Redesigning a nanobody against UPF0235 protein KJ975_01490

The target was UPF0235 protein KJ975_01490 from a Myxococcota bacterium, and the binder was a 125-residue nanobody.

Target sequence, possibly one domain of the protein: MWYAATEGSLTLEIKVFPKSPHSRLGPVDGGRLQVRIHAAPEDGAANAAVVALLARAFGVHQRAVTILLGQTSRMKSVRITGSSVDPAFFEEGFIDVKSK

Starting nanobody: QVQLVESGGGLVQAGGSLRLACIASGRTISSDIMAWFRQAPGKEREFVAAILPNGDIMYYGESVKGRFTISRDNAKNTVYLQMNRLKPEDTAVYFCAADLTGIPRRIRPSNYDFWGQGTQVTVSS

Predicted complex (target, then binder):
């Protein structure tokens, strides 16, 4: 399972695809949520874009999104606190998030 | 009474495009999750696309990835489905549906409160 819910938080397993033409979440593949971002794979830029996209999709402030593992890897574990979104929403499709 | 009325279906050759519209009456849909489902003969109803109330977040089934775009115009109480690069396997009756809770959760037909009568899309090879 690509996510776990514990005590008011979600822990997500993701795979990041930088330099993508779309800001996109999903589908889930190989036990990870695919996360596509415009940003290049440079450390700070890619991680900031991932945090921003997840915060928007899950309806929380960016500070509620924490990369727990994989700071320098495309494969990351991320914690989200305070979201009422059911992660099952993302399991069989993908979300396009309009670019700013 | 709430009605959802689909339009824009028809016969089109493979590779072609169609734009479906779903016009709601009897209720303002701006706070609803709006969705398109489709059903081909002998098959179960398949999720196609959904759009959240804010209009910035759109959710798509994998089979329509990169080809279909859902949008909404809350001033016209209308939801659209732009279908590009159509394939024969897109042939189905397309239904508009509304989830009045507006809360993202597992996509199931039982979570949608109102349904249109459907519009036929036929894609010839």

The site lay mainly near the target's C-terminus, where a short helix containing F89 led into a strand spanning F94 to V97. At the start, the nanobody's CDR2 and adjoining framework ran along that strand, pairing backbone to backbone with the target's F94, D96 and K98, while CDR3 reached F89. Numbering is sequential along each chain and follows no antibody scheme.

All structures and binding changes came from computer prediction, with no laboratory measurement. Every replacement was made in the nanobody, and each design was compared with the baseline, the best design up to that point.

1. T28S, M58L and Y59I were made together. In CDR1, T28 had no consistent target contact. In CDR2, M58 formed a backbone hydrogen bond with the target's D96 and lay against D96 and K98, while Y59 rested on the target's F89 and I95. The predicted binding outlook was positive, and this became the baseline. S28 stayed out of contact, L58 kept the hydrogen bond and the K98 contact, and I59 kept both of tyrosine's partners. The binder's I103 and I107 also reached the target's S84 and E92, respectively. Compact isoleucine may have suited the hydrophobic patch, although this design could not separate the three replacements.

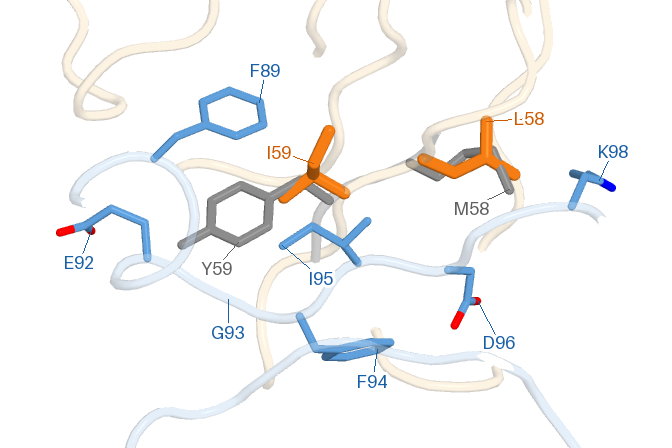
Y59I and M58L near the target's F89, I95, D96 and K98, with old side chains gray, new ones orange and target residues blue. These views use one predicted model apiece and draw its polar contacts as dashes; the description keeps to bonds found in a majority of the models.

2. L52T replaced a CDR2 leucine that leaned on the target's F89. Binding rose, according to the model, and T52 joined the baseline. Threonine still touched F89, and the binder's F47, I57 and L58 gained contacts with the target's E92, A57 and D96, respectively. The shorter side chain perhaps let the surrounding surfaces settle closer together.

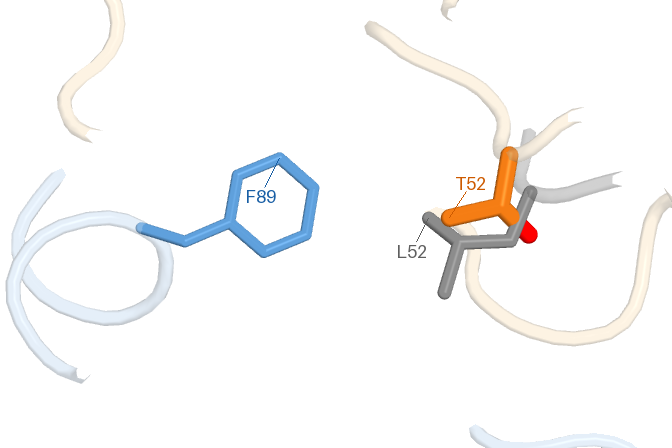
L52T beside the target's F89.

3. L58I and I107L swapped isomers at two positions. L58 was backbone-bonded to the target's D96 and touched D96 and K98, while I107, in CDR3, met the target's F89 and E92. In the computational screen, the pair was predicted to weaken binding greatly. No reliable complex emerged. Leucine and isoleucine differ in where they branch, so shape may have mattered at one or both positions.

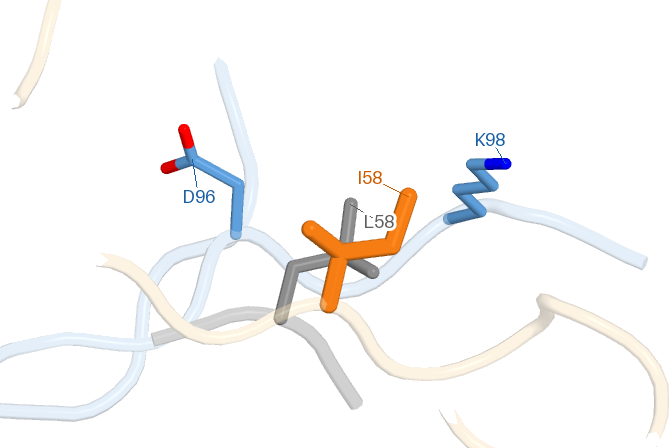
L58I near the target's D96 and K98.

4. L58F changed only the leucine lying against the target's D96 and K98. The short version was that much worse binding was predicted. F58 retained both contacts and the backbone hydrogen bond, so the contacts did not explain the loss. A rigid ring may have fitted this polar surface less comfortably than leucine.

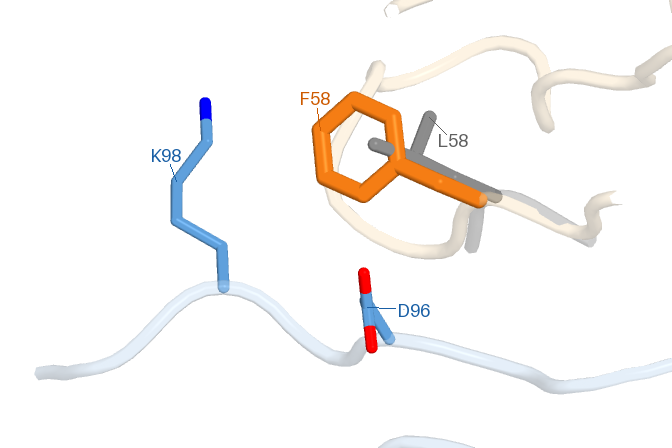
L58F alongside the target's D96 and K98.

5. I57F put an aromatic ring in place of a CDR2 isoleucine that touched the target's A57. The modelled variant probably bound far less strongly. F57 reached the target's R56, A57, I95 and V97, but the binder's L58 lost its side-on contact with D96. The ring may have crowded the space between the target's helix and strand, so touching more residues brought no benefit.

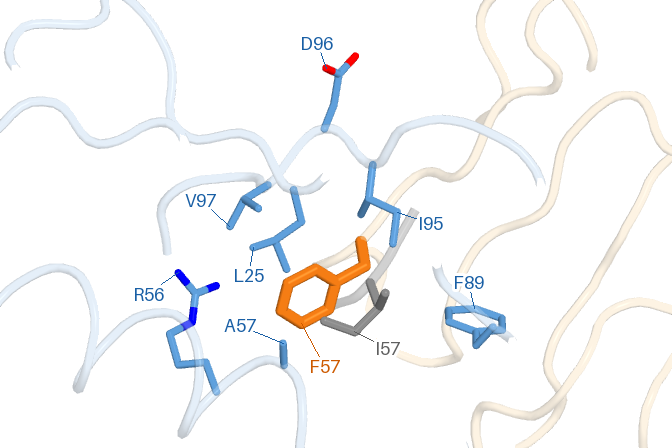
I57F among the target's R56, A57, I95 and V97.

6. I59N and R106L came next. I59 sat against the target's F89, F90 and I95, and R106, in CDR3, touched the target's A88 and formed a salt bridge with E91. The computed outlook for binding was strongly negative, and the binder could not be placed with confidence. Asparagine brought a polar amide to a hydrophobic patch, while leucine could not form the salt bridge. Either could have been responsible.

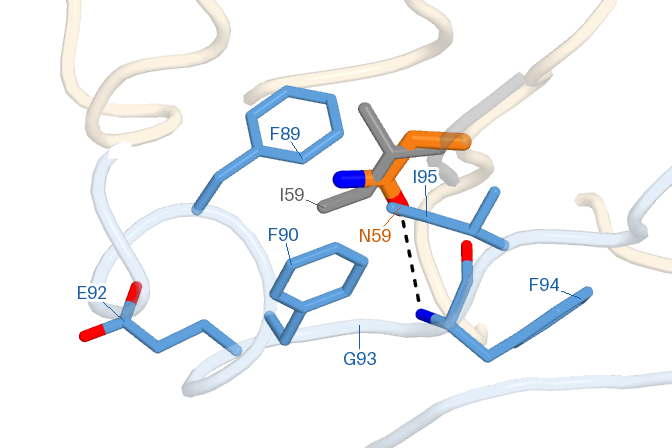
I59N near the target's F89, F90 and I95.

7. I59R, I103Q and I107R exchanged three isoleucines for polar or charged residues. I59 touched the target's F89, F90 and I95, I103 grazed S84, and I107 contacted F89 and E92. Binding dropped sharply, per the model, which left the docking uncertain. Placing two positive charges around F89 was plausibly costly, since arginine's charged tip prefers water or an acidic partner, but the individual effects were unresolved.

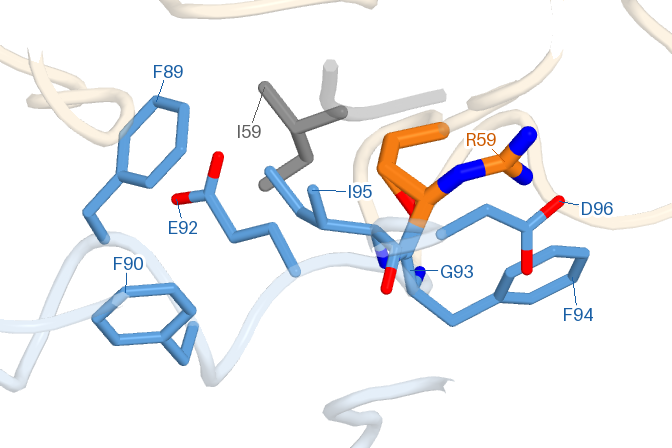
I59R near the target's F89, F90 and I95.

8. L100P and Y112F altered two CDR3 residues, neither in regular contact with the target. The screen predicted that the pair strengthened binding, and both entered the baseline. The new residues also stayed off the target, so direct contacts offered no explanation. Proline restricts backbone motion, and phenylalanine lacks tyrosine's hydroxyl; either change might have helped CDR3 hold a useful shape.

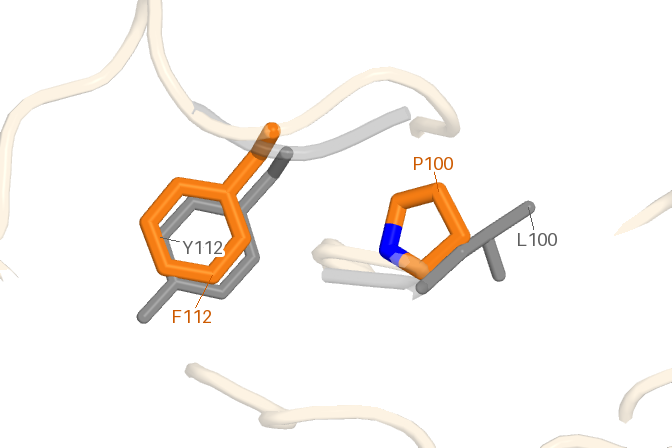
L100P and Y112F, with no target residue close enough to be drawn.

9. D56E, L58I and R106W were combined. The binder's D56 and L58 made backbone hydrogen bonds with the target's K98 and D96, respectively, and R106 touched A88 and paired with E91. In short, the prediction was much worse binding, with no dependable arrangement of the chains. Tryptophan removed the charge facing E91, and I58 had appeared in design 3 as well. Both were suspects, but the longer acid at position 56 could not be excluded.

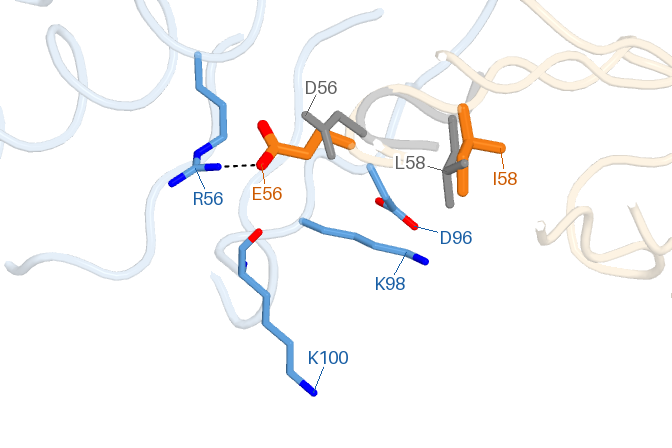
D56E and L58I near the target's R56, D96 and K98.

10. D56A, L58N and R106L revisited the same three residues, the two bonded to the target's K98 and D96 and the one paired with E91. By the model's estimate, this variant probably bound far less strongly. Its position on the target was unresolved. Alanine and asparagine can still make backbone hydrogen bonds, so the lost charges or the loss of leucine's nonpolar surface at position 58 seemed likelier causes.

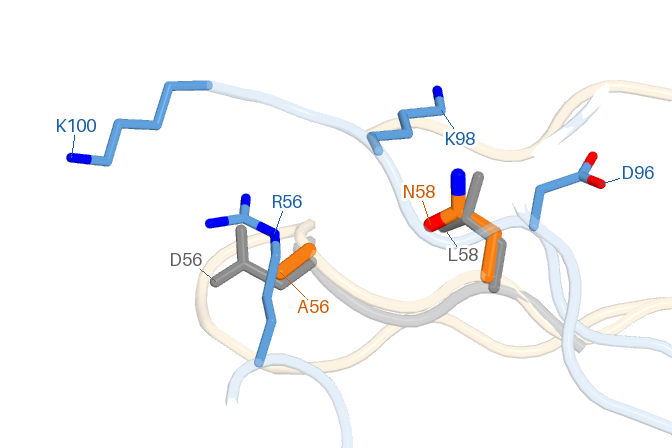
L58N and D56A near the target's R56, D96 and K98.

11. I57R and R106N added an arginine to CDR2 and took one from CDR3. In this baseline, I57 nestled against the target's A57 and V97, and R106 still met A88 and E91. The predicted outlook was very unfavorable, and no trustworthy pose was found. A long, charged side chain may have suited the small hydrophobic partners poorly, but the simultaneous removal of the salt bridge confounded that reading.

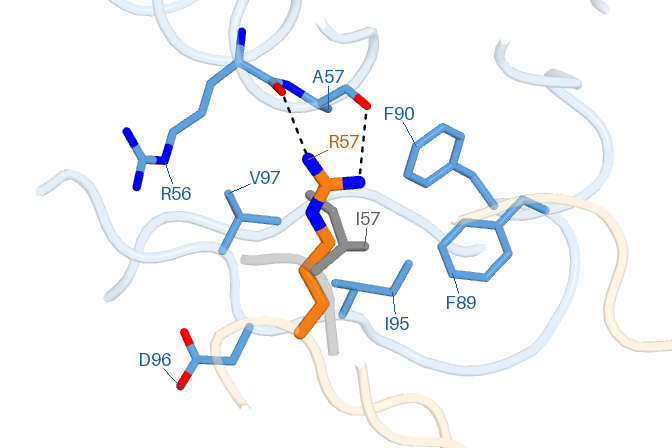
I57R near the target's R56, A57, I95 and V97.

12. I33T and G55S each introduced a hydroxyl. I33, in CDR1, rested on the target's F89, and G55, in CDR2, brushed the target's K98. Modelled binding fell steeply. T33 only skimmed F89, and S55 remained in faint contact with K98. The binder's R106 gained a salt bridge with E92, while L58 no longer pressed against D96. Thinner hydrophobic cover on F89 or a less pliable CDR2 turn could have accounted for the decline.

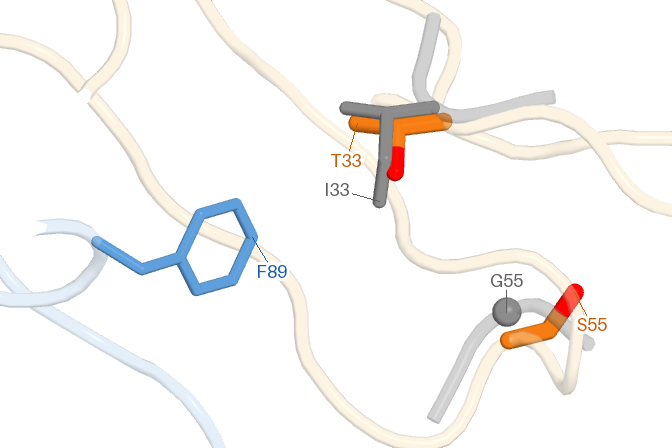
I33T and G55S, with the target's F89.

13. G55W and I57K enlarged the glycine that just reached the target's K98 and the isoleucine beside the target's A57 and V97. The screen predicted a large loss of binding and gave no convincing complex. Tryptophan may have overfilled the turn, or lysine may have carried charge into a nonpolar space.

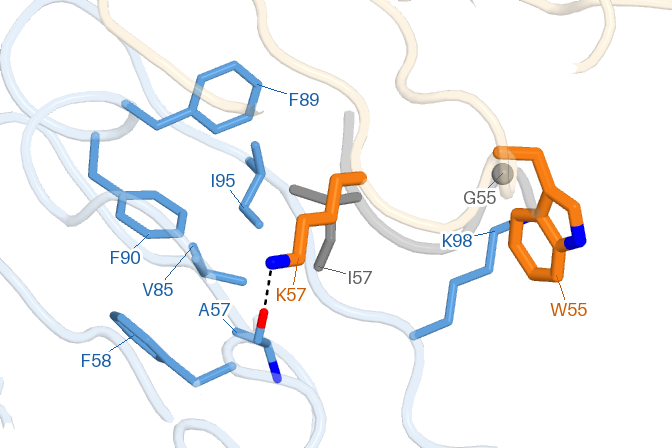
I57K and G55W near the target's A57, I95 and K98.

14. I59Y restored the original tyrosine where isoleucine touched the target's F89, G93 and I95. Put briefly, worse binding was predicted. Y59 kept F89 and I95 but lost G93, and the binder's I33 and T52 both lost F89. The binder's F47 shifted from E92 to F89, while I57 and Y60 gained contact with I95 and F94, respectively. The larger ring apparently disturbed the cluster around F89. This single replacement supported the idea that Y59I had contributed in design 1.

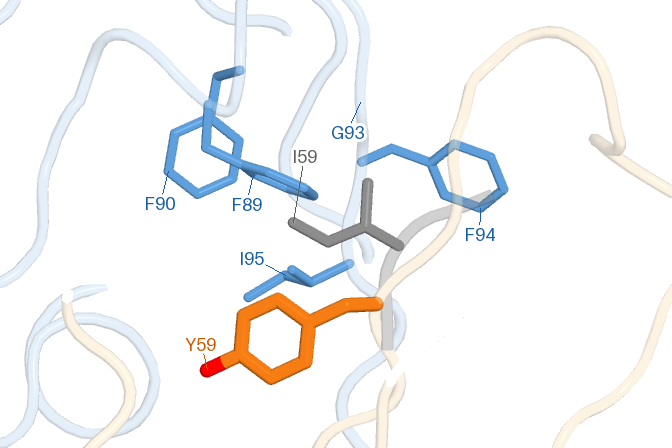
I59Y near the target's F89, G93 and I95.

15. L58M, I59Y and I107P combined two reversions with a CDR3 proline. L58 contacted the target's D96 and K98, I59 contacted F89, G93 and I95, and I107 contacted F89 and E92. The variant probably bound much less strongly, as modelled. M58 kept its hold on D96 but lost K98, P107 touched only F89, and the binder's I33 and T52 again came away from F89. The drop exceeded that for I59Y alone, suggesting an added cost from methionine, proline or both.

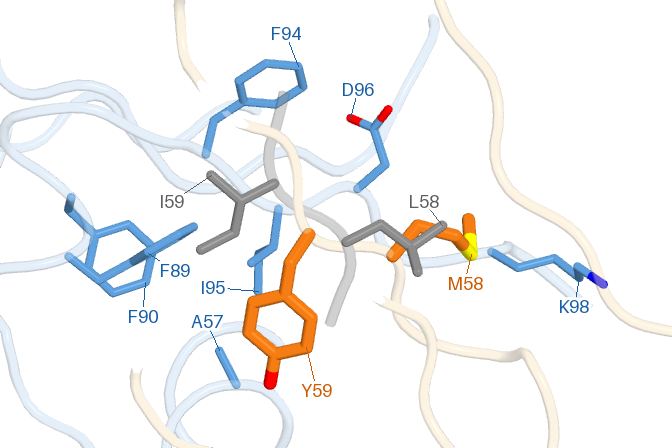
I59Y and L58M near the target's F89, I95, D96 and K98.

16. G55P exchanged the flexible glycine at the fringe of the target's K98 for the most constrained residue. The computed binding outlook was markedly negative. P55 lay against the target's R56, the binder's I57 moved from V97 to I95, and I33 lost F89. R106 again gained a salt bridge with E92, without rescuing the design. Glycine can adopt backbone angles that other residues resist, which might explain why serine, tryptophan and proline here all accompanied large predicted losses.

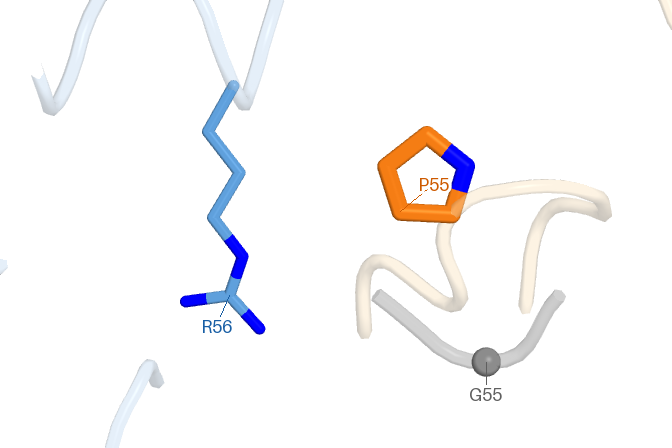
G55P beside the target's R56, with the old binder laid onto the new pose.

17. I57Y changed only the isoleucine touching the target's A57 and V97. Binding declined severely, according to the model, and no credible binding mode remained. Like phenylalanine, arginine and lysine before it, tyrosine was longer than isoleucine. Limited room was the simplest inference covering all four.

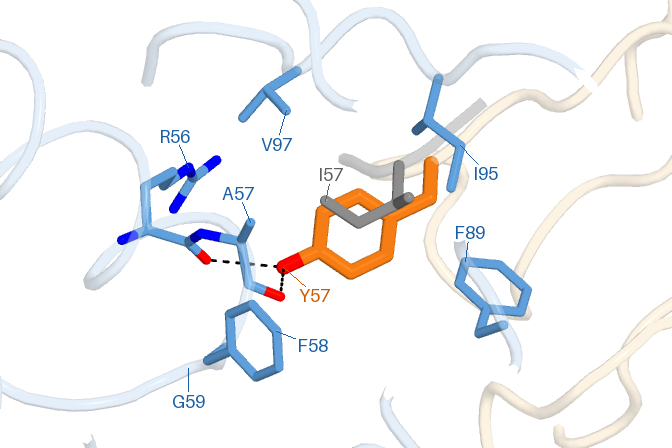
I57Y near the target's R56, A57, I95 and V97.

18. D56R and P104D changed the charge of both CDR2 and CDR3. The binder's D56 was backbone-bonded to the target's K98, while P104 lay on the target's V85 and F89 and was backbone-bonded to D86. The screen predicted that the pair weakened binding greatly. All those contacts survived, and the new arginine also touched the target's K100. Charge offered a possible explanation, since arginine now sat near the target's lysines, and aspartate near its acidic D86 and two hydrophobic residues.

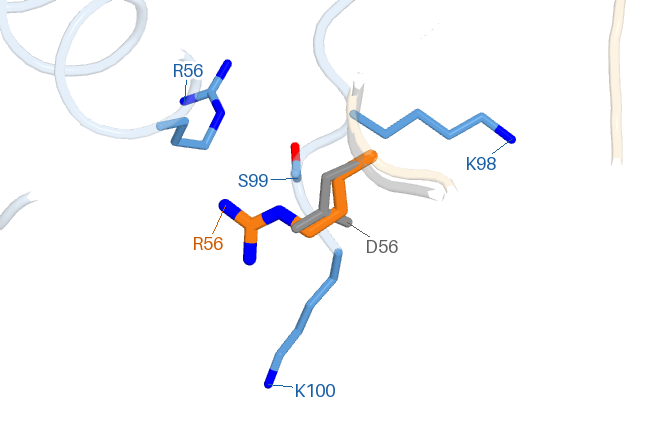
D56R near the target's R56, K98 and K100.

Design 8 was the best overall, carrying T28S, L52T, M58L, Y59I, L100P and Y112F. It was predicted to bind far better than the starting nanobody, with a confidently modelled interface.

Final nanobody: QVQLVESGGGLVQAGGSLRLACIASGRSISSDIMAWFRQAPGKEREFVAAITPNGDILIYGESVKGRFTISRDNAKNTVYLQMNRLKPEDTAVYFCAADPTGIPRRIRPSNFDFWGQGTQVTVSS

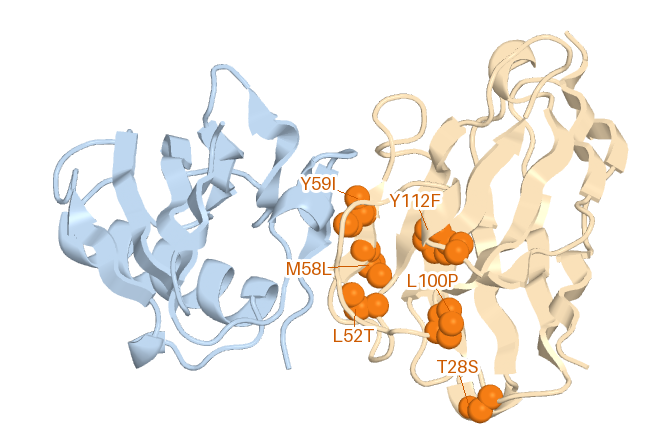
The final complex, with the target pale blue, the binder pale orange and side chains that differ from the start shown as orange spheres.

The predictions favored a binder that paired along the target's strand and surrounded F89 with compact side chains. Binder positions 56, 58 and 60 supplied the backbone hydrogen bonds to the target's K98, D96 and F94, and position 104 added one to D86. The binder's I33, T52, I59, P104 and I107 enclosed F89, with the framework's F47 resting on E92, and E62 and K65 on F94.

Single replacements gave the clearest preferences: small threonine at 52, flexible glycine at 55, compact hydrophobic isoleucine at 57 and 59, and leucine at 58. Keeping aspartate at 56, arginine at 106 opposite the target's E91, and the nonpolar residues at 33, 104 and 107 was supported only by combined replacements. P100 and F112 were likewise favored only as a pair. The predictions argued for avoiding aromatic rings at 57 to 59, proline at 55 and, less certainly, new polar or charged groups at 57 or around the target's F89.